# A nanobody against a fungal BolA-like protein

The site on this BolA-like protein from Basidiomycota poses a mixed chemical problem. A helical face sets hydrophobic side chains among charged ones, and beside it an arginine-bearing strand exposes its backbone. A nanobody must cover the nonpolar surface while finding partners for the polar groups it buries.

Target: MSDSAAASGSGSITASIKHKLTSSLQPTKLEVRNDSAKHAHHAAMVAQGGGSGETHFFVEITSPAFEGKTQIARHRQINTLLSDEFDRGLHALSIRARTPAEQAKAEAAAVP

Starting nanobody: QVQLQESGGGLVQAGGSLRLSCTASGRTSDIESMGWFRQAPGKDREFVAAISVPDGPPDNAGSVKGRFTISRDNAKNTVYLQMNSLKPEDTAVYYCAALGLLSPTDQIYKFYWGQGTQVTVSS

Folding the sequences together gives this model.
Amino acid sequence: MSDSAAASGSGSITASIKHKLTSSLQPTKLEVRNDSAKHAHHAAMVAQGGGSGETHFFVEITSPAFEGKTQIARHRQINTLLSDEFDRGLHALSIRARTPAEQAKAEAAAVP
Amino acid sequence: QVQLQESGGGLVQAGGSLRLSCTASGRTSDIESMGWFRQAPGKDREFVAAISVPDGPPDNAGSVKGRFTISRDNAKNTVYLQMNSLKPEDTAVYYCAALGLLSPTDQIYKFYWGQGTQVTVSS
Repeated sequence: MSDSAAASGSGSITASIKHKLTSSLQPTKLEVRNDSAKHAHHAAMVAQGGGSGETHFFVEITSPAFEGKTQIARHRQINTLLSDEFDRGLHALSIRARTPAEQAKAEAAAVP
Repeated sequence: QVQLQESGGGLVQAGGSLRLSCTASGRTSDIESMGWFRQAPGKDREFVAAISVPDGPPDNAGSVKGRFTISRDNAKNTVYLQMNSLKPEDTAVYYCAALGLLSPTDQIYKFYWGQGTQVTVSS
């Protein structure tokens, strides 16, 4: 049994994030992970009408669109694209945002 | 986690001034930048201004350059947005935002939003 069986792979916020980031940034790598089930306050947020229960995400994205941009600028760009998702209940977003060159360097450094 | 609380919004006449405040609480030691976005009805959120914390220069959007000034009080984990020469087009919900560095070696950051404060500029 998958340990993340409670996590939705097809939730409306998840699909929105994937679609917008793919369309706008043409990533060479994109992973979107719903981490909402790991937070103790999830049930309270749903009971208060705080959205779809998809509140906490991790995004890993590698894109040539980030070339020449600082991490602050990359994160601004991503969070501006996701304005609607924050209005719909996205509360927290953790992001790894790299250029293809940075990703290649990180992968080379991870070789034992 | 980090919580952000905005204050200082309201109704003001064109040409007037307002000062917004945003205080961060919780796990604030990882915050590297705080700033402001705004969202007018029917539009996406627009970057307004940000400042690196604890040190670093401000960065303002071109649309507000010369009129808005961002500043910080590191002891209070607070940033301020001084808005002068306000125009009706500045009417929006203003959101505080913070960027925290979670893992320097993995380059993982977390972006936090406040609940927003309404600024209405009448002609």

All structures here are computed, and each verdict rests on a predicted interface, not on a measured affinity. Numbering runs sequentially along each chain, without an antibody scheme. Each step modifies the running best and is compared with it. Residues belong to the nanobody unless assigned to the target.

## The CDR loops across helix and strand

The first step puts leucine in place of Ser33, which rests against the target's Ile72, and glutamate in place of Ile108, which lies on the target's Phe58 and Arg96. The pair is predicted to be strongly deleterious, and no reliable binding arrangement emerges. Burying a charge against phenylalanine may be costly, though leucine could also crowd the helix.

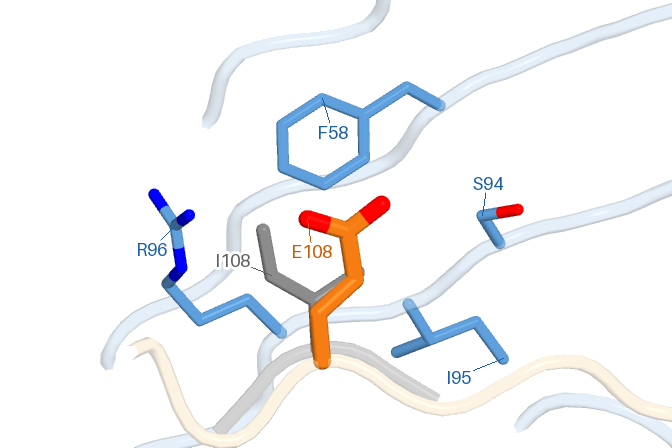
Glutamate in place of Ile108 near the target's Phe58 and Arg96, with the old side chain gray, the new one orange and target residues blue. Each close-up shows one of several predicted models, with close polar atoms joined by dashes; a bond that most other predictions lack is treated as absent in the text.

Step two stays within CDR3, with glutamate in place of Asp106, aspartate in place of Gln107 and glutamine in place of Lys110. The old residues make, respectively, backbone hydrogen bonds to the target's Arg96 and Arg98, a hydrogen bond to its Arg98, and contact with its Ala92. These swaps are predicted to be beneficial and are carried forward. Glu106 keeps the backbone bond to the target's Arg96 and adds a salt bridge, Asp107 bridges to its Arg98, and Gln110 only grazes the strand. A more negative loop plausibly suits these arginines, although no swap can be credited alone.

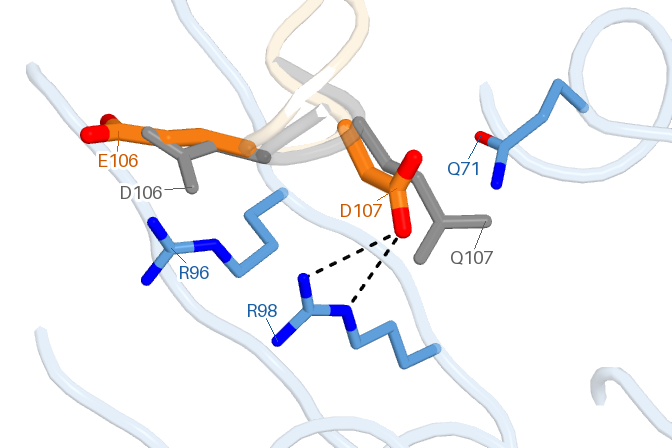
Glutamate in place of Asp106 and aspartate in place of Gln107, with the target's Arg96 and Arg98.

Next come threonine in place of Ser33, glutamate in place of Asp59 and isoleucine in place of Tyr109. Ser33 touches the target's Ile72, and Asp59 forms a salt bridge with its Arg76. Tyr109 lies against the target's Gln71 and His75 while pairing backbones with its Ile95. A strongly deleterious effect is predicted, and the complex cannot be modelled with confidence. Isoleucine may fail to fill the ring's space, but the other swaps could contribute.

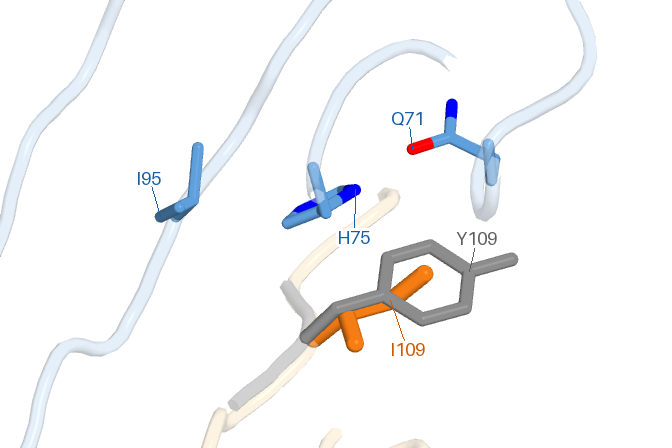
Isoleucine in place of Tyr109, with the target's Gln71, His75 and Ile95.

## The helical face and surrounding loops

Step four introduces isoleucine in place of Ser52, which only brushes the target's Ile72, and methionine in place of Phe111, which contacts the target's His75 and Asn79 and pairs backbones with its Leu93. The combination is predicted to be beneficial and becomes the running best. Ile52 now packs against the target's Ile72, while Met111 keeps both helix contacts but loses the backbone bond. Trp113 also reaches the target's Asn79. Fuller nonpolar packing is a likely explanation, with the credit undivided.

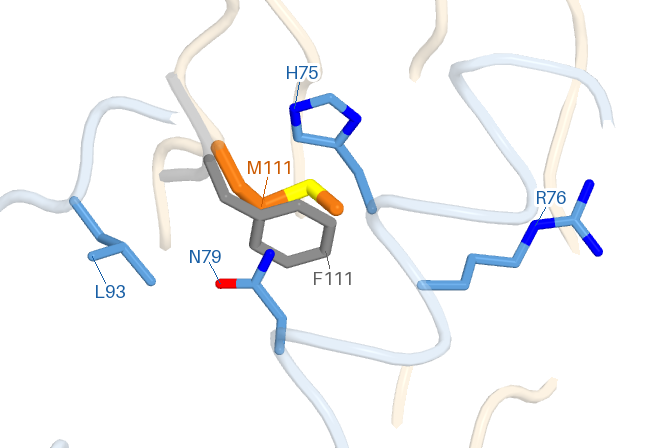
Methionine in place of Phe111, with the target's His75, Arg76, Asn79 and Leu93.

Aspartate in place of Ser33, still against the target's Ile72, is then combined with proline in place of Thr105, which skims the target's Arg98. This step is predicted to be deleterious. Asp33 gains a salt bridge to the target's Arg76, but Asp44 loses contact with the target's Ser83. Proline remains peripheral and may restrict the shape of CDR3.

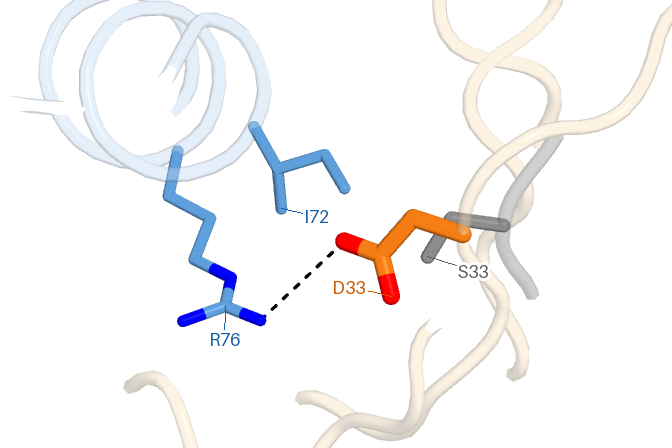
Aspartate in place of Ser33, with the target's Ile72 and Arg76.

Step six pairs aspartate in place of Ser33 with serine in place of Pro54, which has no lasting target contact. The prediction is again deleterious. The same salt bridge forms and Ser54 stays clear of the target, but the framework loses hydrogen bonds to the target's Ser83 and Asp87. Removing proline may loosen CDR2.

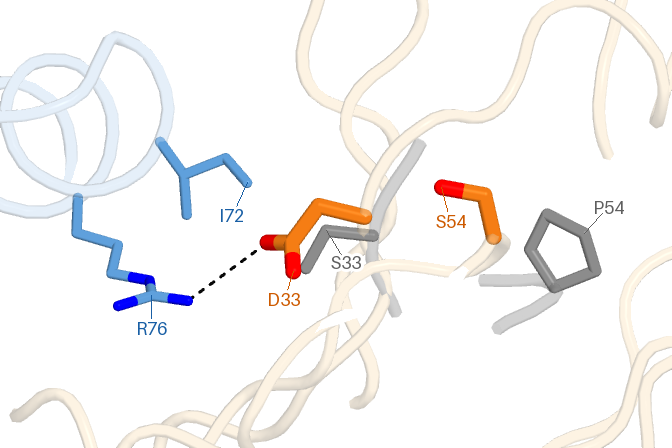
Aspartate in place of Ser33 and serine in place of Pro54, with the target's Ile72 and Arg76.

Arginine in place of Asp59, the partner of the target's Arg76, comes next, along with valine in place of both Leu102 and Thr105, which graze the target's Ser94 and Arg98 respectively. Together they are predicted to be deleterious. Arg59 brings positive charge close to the target's Arg76, and neither valine makes substantial contact. Trading attraction for repulsion is the likeliest cause.

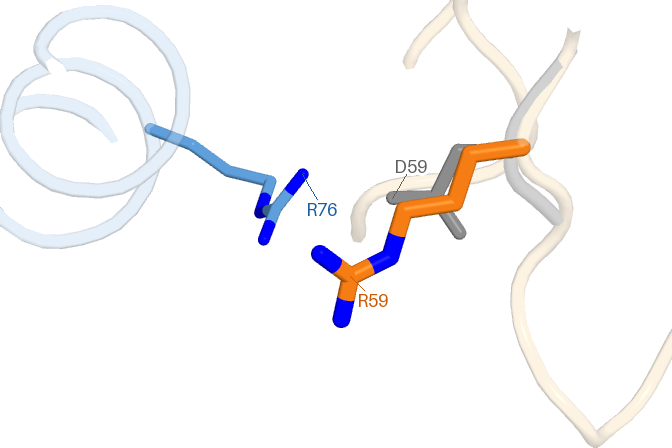
Arginine in place of Asp59, with the target's Arg76.

Step eight has aspartate in place of Leu99, aspartate in place of Glu106 and asparagine in place of Tyr109. Leu99 covers the target's Ile72 and His75, Glu106 bridges to its Arg96, and Tyr109 spans helix and strand. The set is predicted to be strongly deleterious, leaving no dependable model of the complex. Small polar side chains probably cannot replace the packing of leucine and tyrosine.

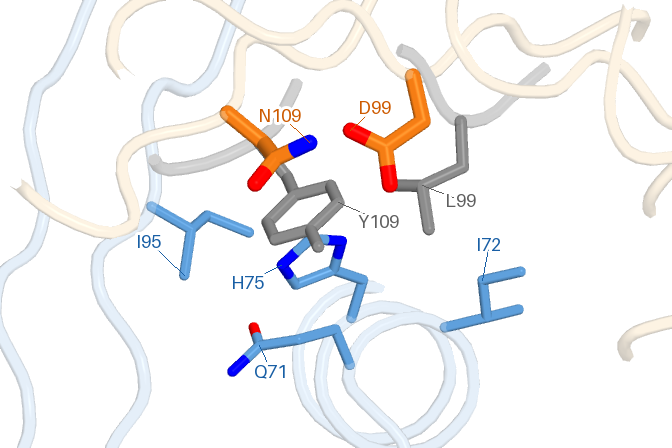
Aspartate in place of Leu99 and asparagine in place of Tyr109, with the target's Gln71, Ile72, His75 and Ile95.

Aspartate in place of Ser33, beside the target's Ile72, returns with threonine in place of Val53, which makes no stable target contact. A deleterious effect is predicted. Asp33 bridges to the target's Arg76, yet Arg45 and Trp113 lose their packing on the target's Ser83 and Phe86. Thr53 stays off the interface, so any influence is presumably indirect.

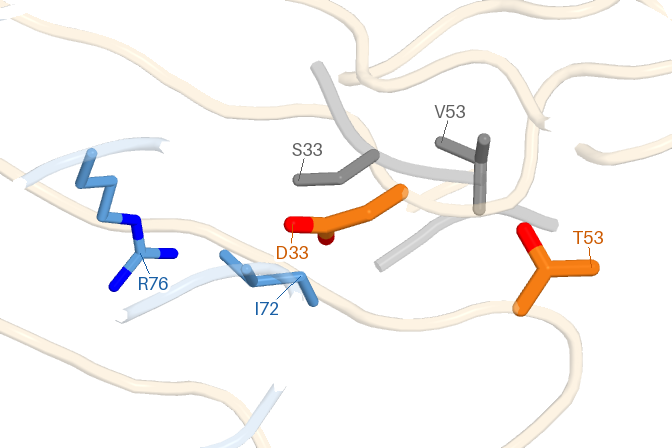
Aspartate in place of Ser33 and threonine in place of Val53, with the target's Ile72 and Arg76.

Step ten brings tryptophan in place of Glu106, serine in place of Gln110 and threonine in place of Met111. The old residues engage the target's Arg96, its Ser94, and its His75 and Asn79, respectively. These swaps are predicted to be strongly deleterious, with no trustworthy docking. Losing a charge pair while shortening the side chains at 110 and 111 may weaken the hold on both strand and helix.

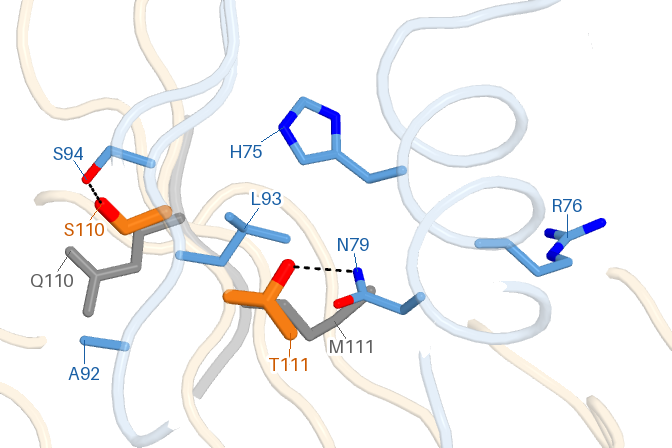
Serine in place of Gln110 and threonine in place of Met111, with the target's His75, Asn79 and Ser94.

In step eleven, aspartate in place of Ser33, the neighbor of the target's Ile72, accompanies arginine in place of Pro57, which lacks steady target contact. This pairing is predicted to be beneficial and is kept. Asp33 bridges to the target's Arg76, while Glu32, Gln110 and Met111 gain packing on the target's Ile72, Leu93 and Arg76, respectively. Arg57 forms no steady contact. Because the same bridge appears in losing designs, its value seems to depend on the accompanying swap.

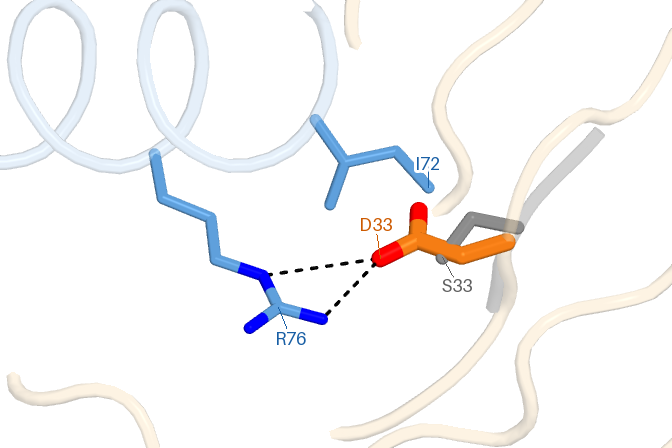
Aspartate in place of Ser33, with the target's Ile72 and Arg76.

## Loop positions at the margin

Threonine in place of Met34, which has no regular target contact, is tried with proline in place of Thr105, at the fringe of the target's Arg98. The result is predicted to be strongly deleterious. Neither gains a contact, and Asp33 loses its salt bridge. Position 34 usually faces a nanobody's core, so threonine may undermine CDR1.

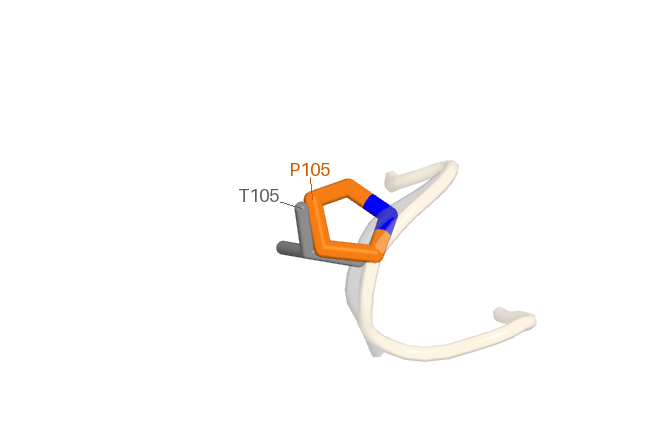
Proline in place of Thr105, with no target residue near enough to draw.

Step thirteen uses glycine in place of Asp30 and threonine in place of Val53, neither of which consistently touches the target. The prediction is strongly deleterious. Both positions remain off the interface, but Glu32 loses its packing and Asp33 its bridge. Glycine may make CDR1 too flexible.

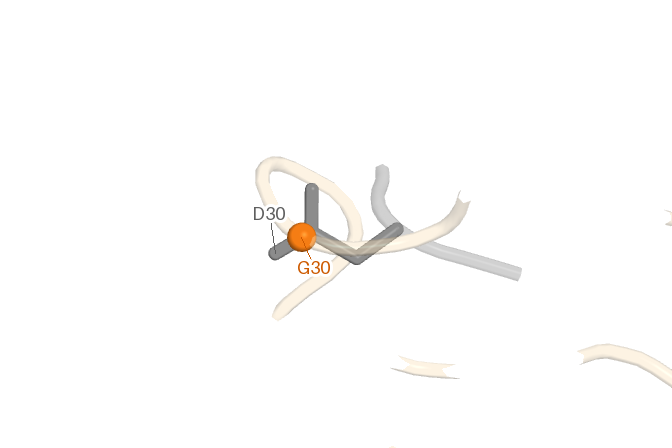
Glycine in place of Asp30, with no target residue within drawing range.

Threonine in place of Met34, asparagine in place of Asp55 and threonine in place of Gly100 likewise alter residues without lasting target contacts. They are predicted to be deleterious. The new side chains find no target partners, and contacts from Glu32, Gln39 and Asp44 disappear, for reasons that are unclear.

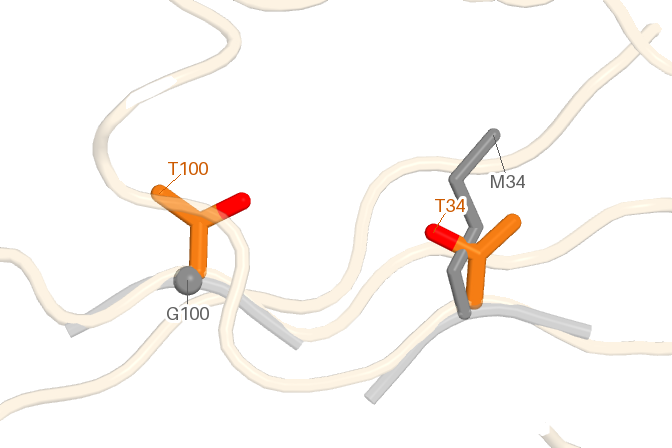
Threonine in place of both Met34 and Gly100, with no target residue close enough to show.

Step fifteen combines threonine in place of Val53, serine in place of Pro54 and proline in place of Thr105. Only Thr105 touches the target, lightly, at its Arg98. A strongly deleterious effect is predicted. None of the new residues holds a contact, and Glu32 and Met111 lose some packing, perhaps through altered loop shapes.

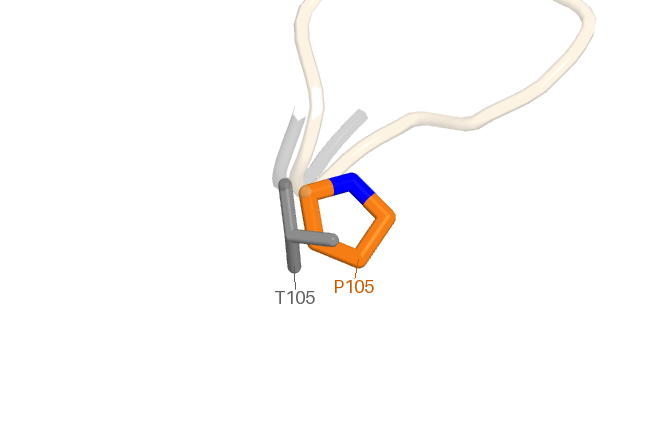
Proline in place of Thr105, with no target residue close enough to appear.

Serine in place of Pro54 and proline in place of Thr105 are then tried with Val53 intact. This too is predicted to be strongly deleterious. Neither new residue holds a target contact, and the Asp33 bridge is lost. The valine swap is therefore unnecessary for a large loss, which points to one or both proline changes.

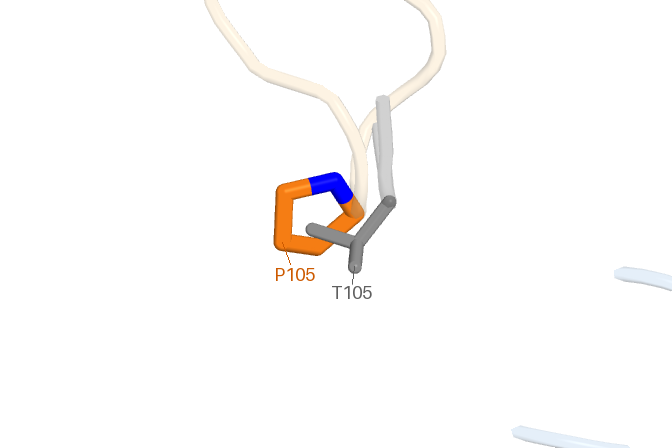
Proline in place of Thr105, shown without target residues because none lies nearby.

## The assembled interface

The best design overall comes from step eleven and carries Asp33, Ile52, Arg57, Glu106, Asp107, Gln110 and Met111. Its interface is confidently modelled and predicted to be much better than the starting one.

Final nanobody: QVQLQESGGGLVQAGGSLRLSCTASGRTSDIEDMGWFRQAPGKDREFVAAIIVPDGRPDNAGSVKGRFTISRDNAKNTVYLQMNSLKPEDTAVYYCAALGLLSPTEDIYQMYWGQGTQVTVSS

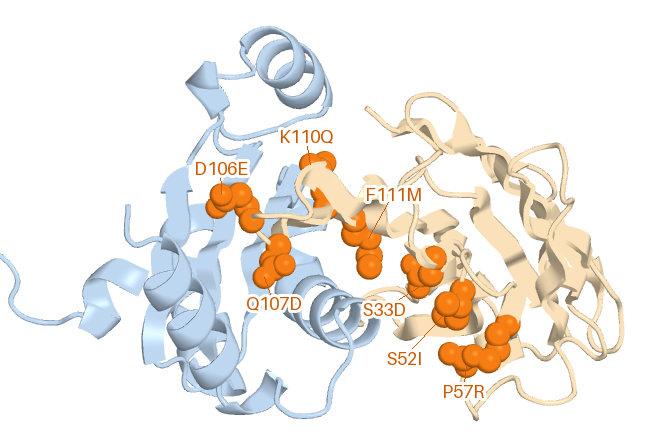
The final complex, with the target pale blue, the nanobody pale orange and side chains that differ from the start as orange spheres.

The predictions favor acidic side chains facing the target's arginines: Glu106 at Arg96, Asp107 at Arg98, and Asp59 at Arg76, joined by Asp33 when Arg57 is present. They favor hydrophobic cover from Ile52, Leu99 and Met111 over the target's Ile72 and His75, and from Ile108 over its Phe58. Tyr109 links helix packing to backbone pairing with the strand. In the framework, never varied here, Phe37 and Phe47 flank the target's Arg76, Trp113 meets its Phe86, and Gln39 and Arg45 engage its Asp87.

Since swaps always come in groups, the cautions are inferences. The predictions disfavor positive charge at position 59, small or polar replacements at 99, 108, 109 and 111, and proline at 105. They also favor retaining Met34, Val53 and Pro54, which may support the interface without touching the target.